# Mutating a minibinder against a streptococcal TIR domain-containing protein

The starting design is a 75-residue minibinder with three helices, and the model cannot settle on how it sits against its target, a TIR domain-containing protein from Streptococcus. All structures and binding effects here are model predictions, and experiments might show something different.

Target sequence: MRLYLSKHQDRHQSLIETLDAYGIAYELVDFEQLKKEDVLEWMRLSPDCFAFLTPTCLIYKRRDNLPFSRFLDIIWDNRARSLRLPLIVDKGHVYPDVTLEDLRTFLPRELKAEKRQALKALLSV

Starting binder: SLREEVKREFRENIEDLRRLLPNRGAAADSFLDEQLERFLSAVDDADSEDELERIRRRFSDAIFDIFPEALRRAQ

Here is the predicted structure of the unmutated complex.
């Protein structure tokens, strides 16, 4: 599993804490560590190759005879706004715009009750 | 002519995809050749400027399906 953060990584601390509480092994990728090759990888893995793009970015896909390399340049040069971050890549699947609610799909079924109870005890205020 | 201009445009766009995949291999190249030939044949069979414009639009939309498939085959 890889977790790709937006440039506002402080806003995603609860995602990190929840994954850690689940005991899931993952690699964290900061926004500054993001590479153009990562975006190409997401395209290869996604059934809809552009599911991770924001609506604003998708408008360029519809305009004129735009060469694909120029579309990629638009995505990359505007990556702070063009990509639906935070994003997870896990077991050949891409999950854009990940929320705390979405993290339930990653918890193994046999561990859900135990880890959920431990998480409740930890987060009780 | 509009026909030859449309053909040149399609060839240029397929070459643009090849440049994005410098070590793509024979499977990806064959796929790109097949896609280009499909659209060039449609252009040759077109009987009007309206039909040529519809084919251009279909090609522009198809690029967004062609590239991910070429990328998968480049592995």

Each step mutates the reference, meaning the best binder so far, and compares the variant with it.

## Step 1: E9->D, I63->L, Q75->L

These mutations fall in the binder's helix 1, helix 3 and tail, none with known contacts. The variant is predicted to lose affinity for the target. Its placement remains uncertain, so contacts cannot explain the loss, and the starting design stays the reference.

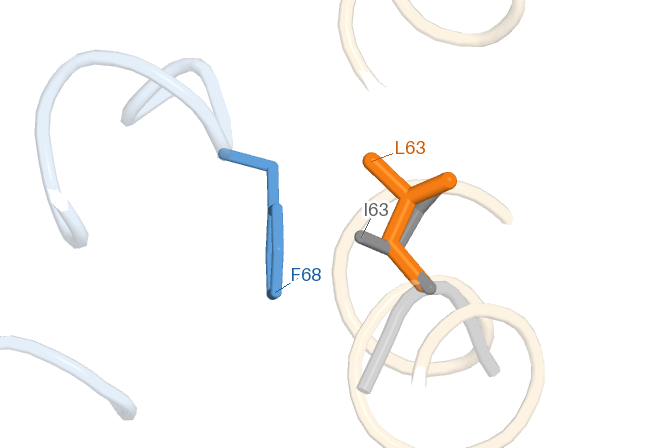
Binder I63->L beside target F68, with the old side chain in gray, the new one in orange and target residues in blue. These views use one predicted model apiece and draw its polar contacts as dashes; a bond that most other predictions lack is treated as absent in the text.

## Step 2: L71->M

L71, late in helix 3, has no reliable contacts either. Given this more flexible side chain, predicted binding drops. The model still cannot place the binder, which leaves the cause unclear, and the leucine stays.

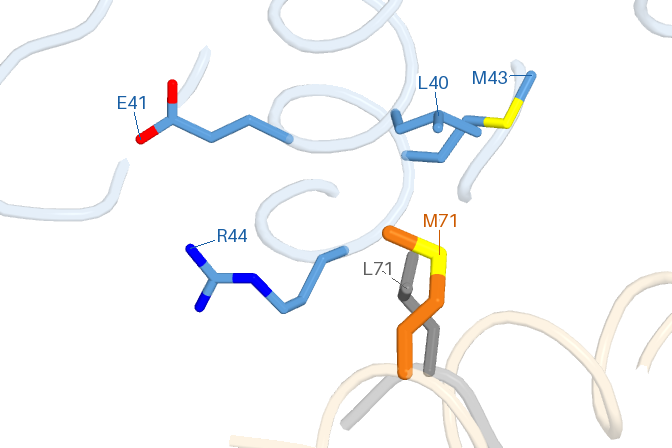
Binder L71->M with target L40, E41, M43 and R44.

## Step 3: F67->L

F67 is an aromatic residue in helix 3, again with no established partner. The model suggests that leucine leaves affinity far higher than before. The binder now has a defined pose, with L67 resting against target F68. A smaller hydrophobic side chain probably lets the helix seat where the ring did not fit. This variant becomes the reference.

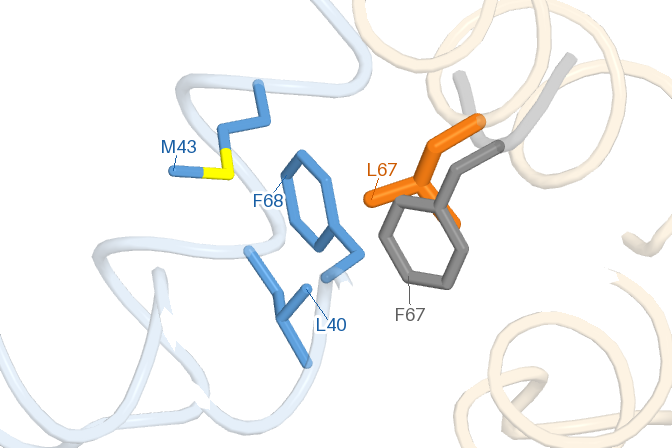
Binder F67->L with target L40, M43 and F68.

## Step 4: L20->M, E53->D, F64->Y

In helix 1, L20 touches target F68 and S69. In helix 3, E53 lies near the like charge of target D64, and F64 nestles among target F50, K61, F68 and F71.

The variant is expected to lose a great deal of affinity and is discarded. Yet M20 adds target L72 to its partners, D53 moves clear of the target, Y64 keeps the same neighbors, and binder E9 gains a hydrogen bond to target N65. Burying a tyrosine hydroxyl among aromatic rings may be costly, but no single mutation can be blamed.

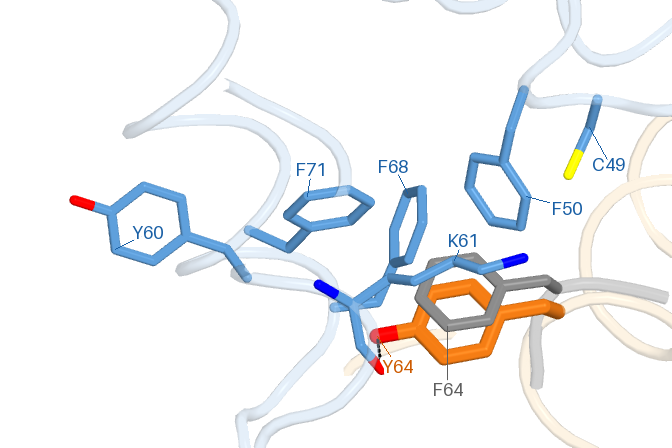
Binder F64->Y with target F50, K61, F68 and F71.

## Step 5: I63->K

I63, in helix 3, leans against target F68. With lysine here, computed binding rises. K63 forms a hydrogen bond to the backbone of target L66, and binder D16 comes into contact with target P67. Lysine's long chain and amino tip probably suit this border between a hydrophobic patch and an exposed loop. The reference takes up K63.

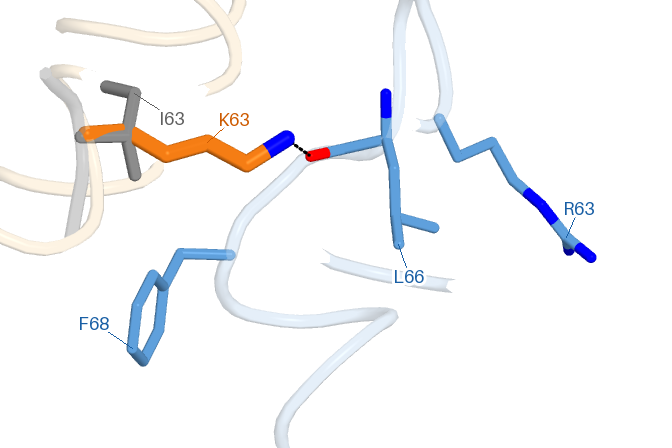
Binder I63->K with target R63, L66 and F68.

## Step 6: E37->Q

E37, in helix 2, makes no lasting contact with the target. The model suggests that removing its charge leaves affinity about where it was. Q37 also stays out of the interface, which likely explains the indifference. The reference is unchanged.

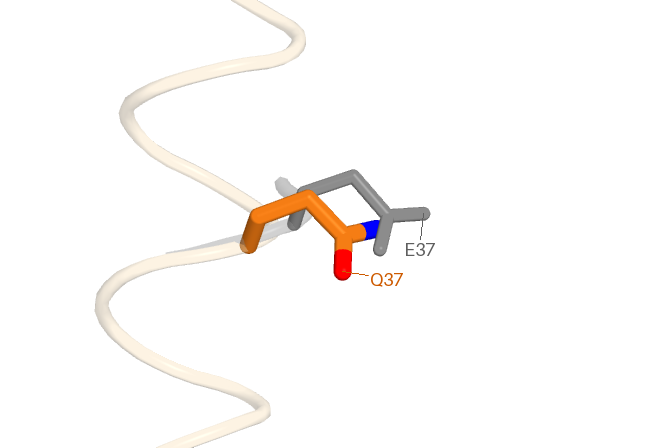
Binder E37->Q, with no target residue near enough to draw.

## Step 7: N13->Q

N13, in helix 1, forms a hydrogen bond to target N65. The variant is predicted to keep roughly the reference's affinity. The longer glutamine retains that bond and lies against target N65 and P67, while binder S60 gains a hydrogen bond to target D64. Either amide seems to suit this loop, and N13 stays for this step.

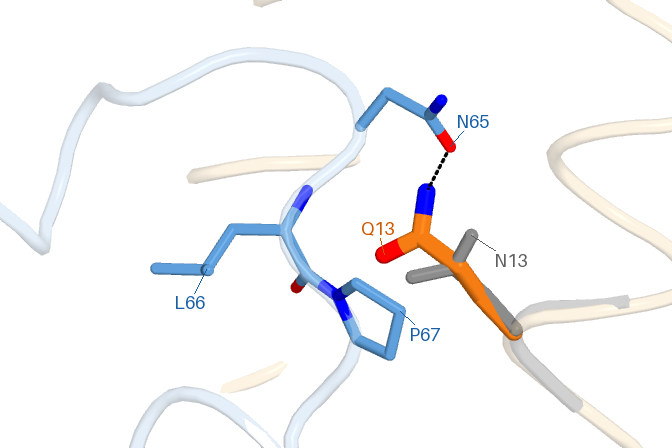
Binder N13->Q with target N65, L66 and P67.

## Step 8: A27->E

A27, in helix 2, has no regular partner on the target. Given glutamate, modelled binding stays about level. E27 finds no partner either, so its charge presumably has little to act on. The mutation is not adopted.

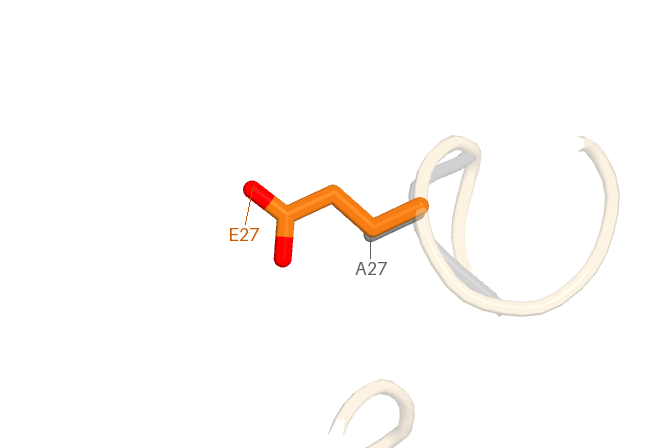
Binder A27->E, with no target residue near enough to draw.

## Step 9: N13->Q, A27->E, D45->A

Two earlier mutations return alongside one at D45 in helix 2. Of the original residues, only N13 engages the target, through its bond to target N65.

The model suggests that the combination leaves affinity higher than before, and all three mutations enter the reference. Q13 lies against target N65 and P67 without the hydrogen bond, binder S60 bonds to target D64, and E27 and A45 stay off the interface. Alanine may stabilize helix 2, but D45->A is not tested alone, so the gain belongs to the combination.

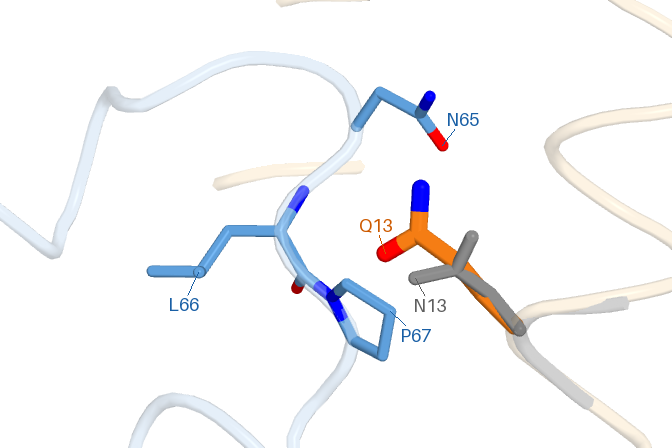
Binder N13->Q with target N65, L66 and P67.

## Step 10: E9->S, L17->V, L67->V

E9 in helix 1 touches target N65, while L17 in helix 1 and L67 in helix 3 both meet target F68. The variant is expected to hold about the same affinity, so the reference stands.

S9 forms a hydrogen bond to target N65, and V67 still reaches target F68, though V17 only grazes it. Binder R72 gains contact with target R44, and binder Q13 loses target P67. Small gains and losses may cancel.

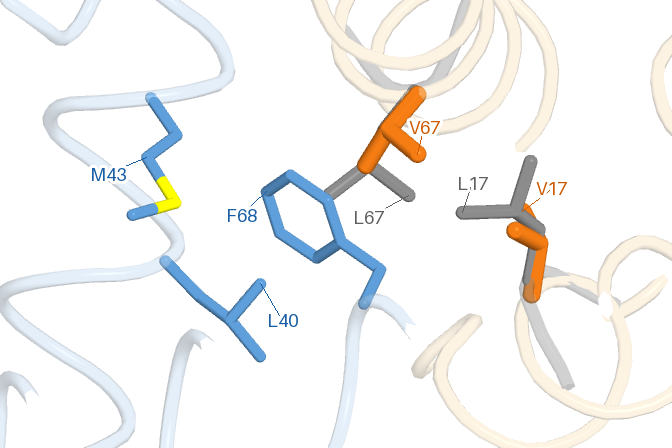
Binder L67->V and L17->V with target L40, M43 and F68.

## Step 11: Q13->H, L20->I, F64->L

Q13 touches target N65 and P67, L20 touches target F68 and S69, and F64 sits among target F50, K61, F68 and F71. With these mutations, predicted binding drops sharply, and the variant is set aside.

L64 no longer reaches target F68 or F71, H13 loses target P67, and I20 adds target L40. Elsewhere, binder R56 and P68 find partners, while binder E9 and R72 lose interactions. An underfilled aromatic pocket is a plausible cause, though the other mutations may contribute.

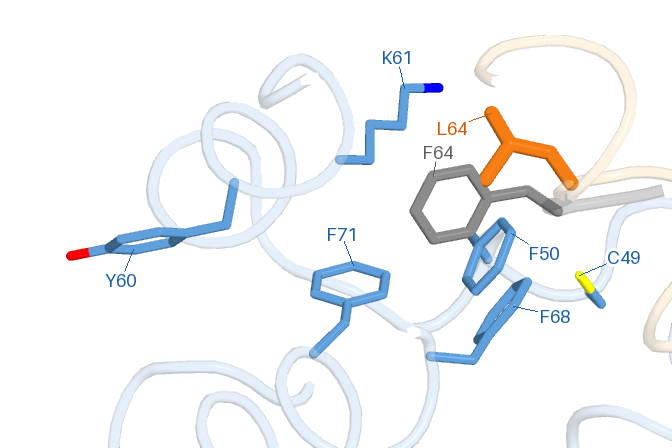
Binder F64->L with target F50, K61, F68 and F71.

## Step 12: R72->I

R72, near the end of helix 3, forms a hydrogen bond to the backbone of target R44. The model suggests that isoleucine leaves affinity essentially unchanged. I72 cannot make that bond and only brushes target R44, so this peripheral link probably contributes little. The reference keeps R72.

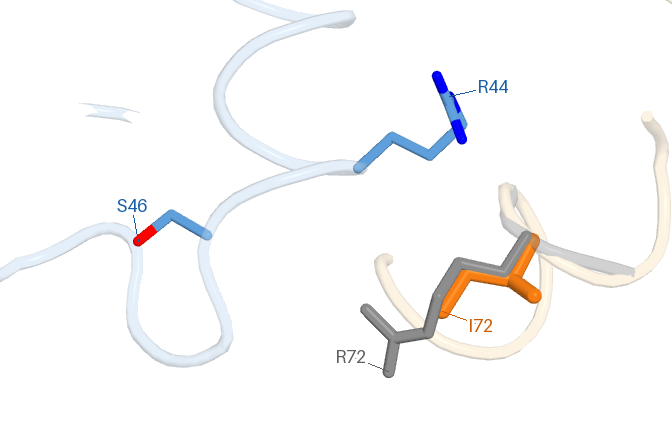
Binder R72->I with target R44 and S46.

## Step 13: E15->Q

E15, in helix 1, has no persistent target contact. The variant is predicted to lose affinity, so E15 stays. Q15 makes no contact either, and the interface does not explain the loss. The charge might help stabilize the binder's own helix.

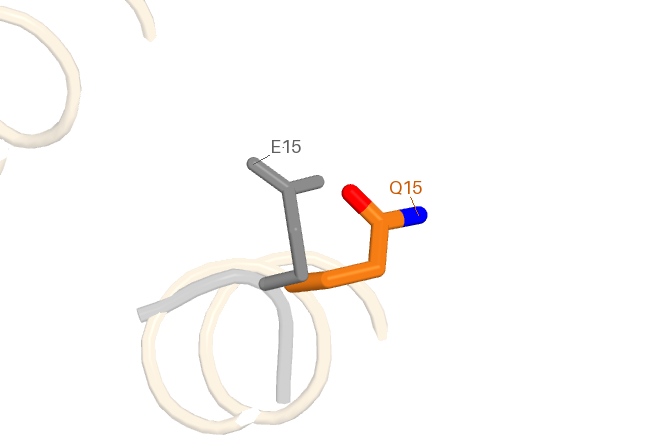
Binder E15->Q, with no target residue near enough to draw.

## Step 14: L20->F, K63->S, F64->L

L20 rests against target F68 and S69, K63 bonds to the backbone of target L66, and F64 fills the aromatic pocket. Given these mutations, computed binding falls steeply, and the model can no longer place the binder reliably. Crowding at position 20, lost reach at 63 and a missing ring at 64 could each contribute. None is carried forward.

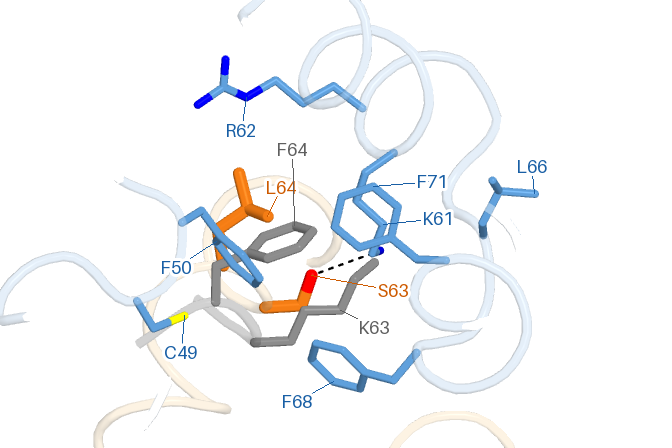
Binder F64->L and K63->S with target F50, K61, L66, F68 and F71.

## Step 15: E49->D

E49, early in helix 3, lies outside the interface. The model suggests that aspartate leaves affinity much as it was. D49 keeps the charge and likewise has no target partner, which probably makes the shortening harmless. The reference stands.

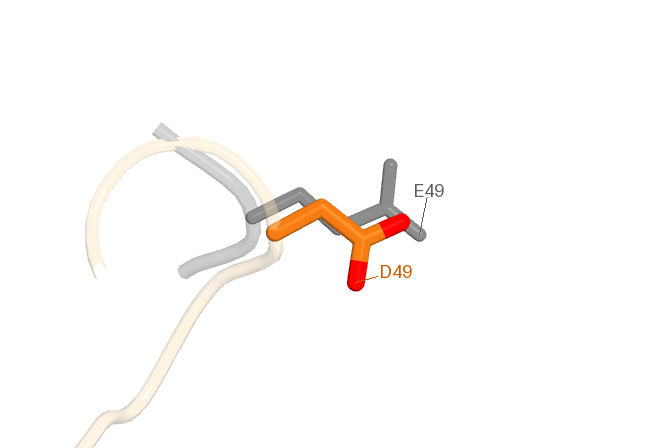
Binder E49->D, with no target residue near enough to draw.

## Step 16: R24->I

R24, in the loop after helix 1, has no consistent contact with the target. The variant is expected to lose affinity and is dropped. I24 has no partner either, so contacts offer no explanation. A hydrophobic side chain may simply suit this loop poorly.

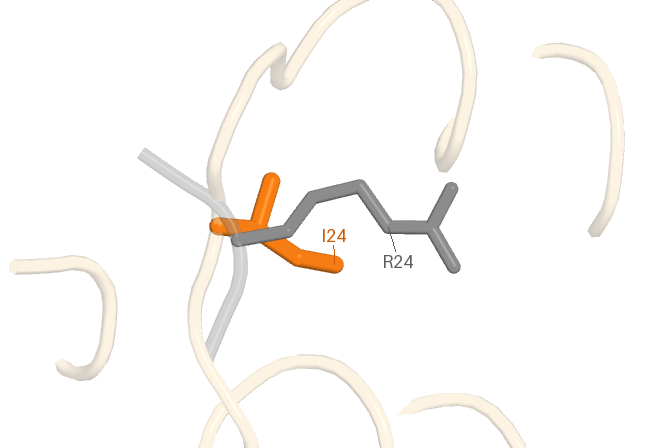
Binder R24->I, with no target residue near enough to draw.

## Step 17: D16->M, D61->E, F64->W

D16, in helix 1, touches target P67 and S69, with hydrogen bonds to the backbone of target F68 and S69 and to the S69 side chain. In helix 3, D61 forms a salt bridge with target R62, and F64 occupies the aromatic pocket.

With these mutations, modelled binding drops heavily and the pose becomes uncertain. Methionine cannot replace aspartate's hydrogen bonds, tryptophan may overfill the pocket, and glutamate may shift the salt bridge, but these effects cannot be separated. The reference is retained.

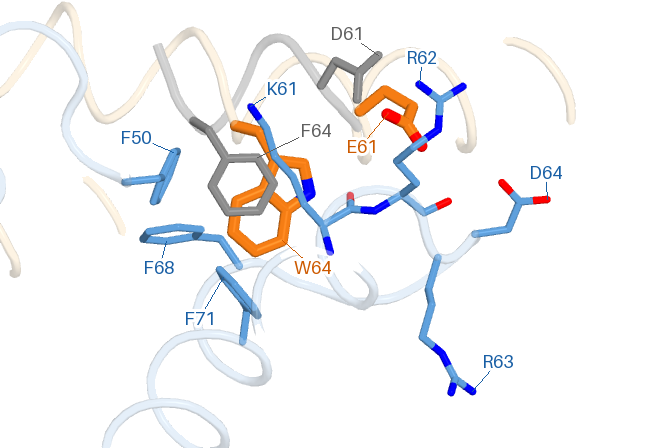
Binder F64->W and D61->E with target F50, K61, R62, F68 and F71.

## Step 18: Q13->L

Q13 lies against target N65 and P67. The model suggests that leucine leaves affinity far lower than before, so Q13 stays. L13 keeps both neighbors, and binder K63 gains contact with target F68 and a bond to the backbone of target R63. However, binder F64 loses target F68. Replacing an amide with a nonpolar group beside this polar loop may shift the binder and loosen its central packing.

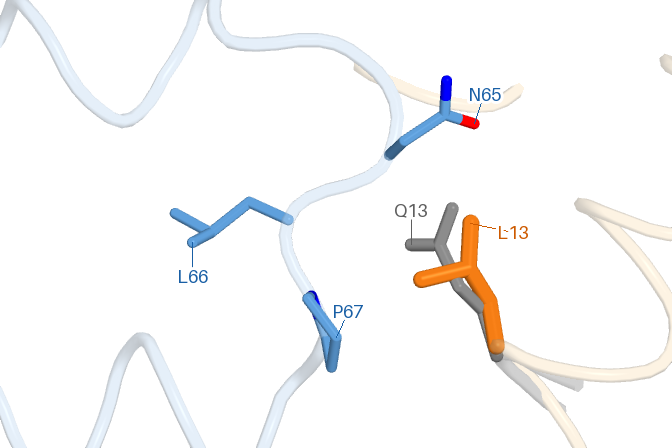
Binder Q13->L with target N65, L66 and P67.

## The resulting design

The best design is the reference from step 9, carrying N13->Q, A27->E, D45->A, I63->K and F67->L. It has a confidently modelled interface and is predicted to bind far better than the start.

Final binder: SLREEVKREFREQIEDLRRLLPNRGAEADSFLDEQLERFLSAVDAADSEDELERIRRRFSDAKFDILPEALRRAQ

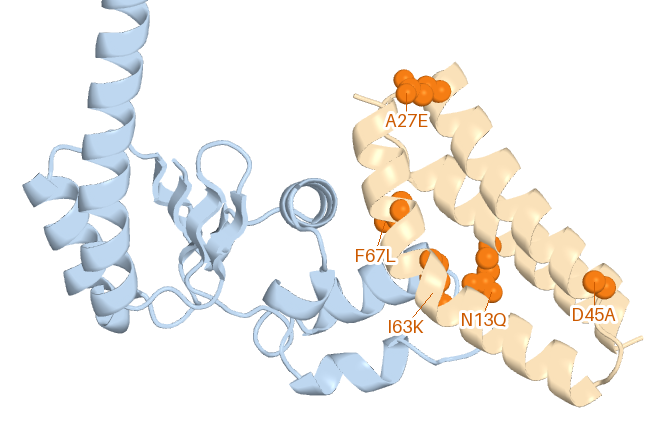
The whole final complex, with the target in pale blue, the binder in pale orange and side chains that differ from the start as orange spheres.

## What this target wants from a binder

The predictions favor hydrophobic cover for target F68, supplied by binder L17, L20, F64 and L67 on helices 1 and 3. Position 67 prefers a modest aliphatic side chain to phenylalanine. Position 64 appears to need phenylalanine, reaching toward target F50 and F71: every variant replacing it fares much worse, although each carries other mutations. The same caveat applies to L20.

Around this core, the predictions favor polar partners for the target's loop and the start of its next helix. These are an amide at binder position 13 beside target N65, lysine at 63 for the backbone of target L66, and probably aspartate at 16 for target F68 and S69. Binder S60 and D61 add links to target D64 and R62, while binder R72 at the edge seems replaceable.

The changes to avoid are leucine at binder position 13, resizing the ring at 64, and stripping the charge from binder E15 or R24, which matter in the predictions despite lacking target contacts.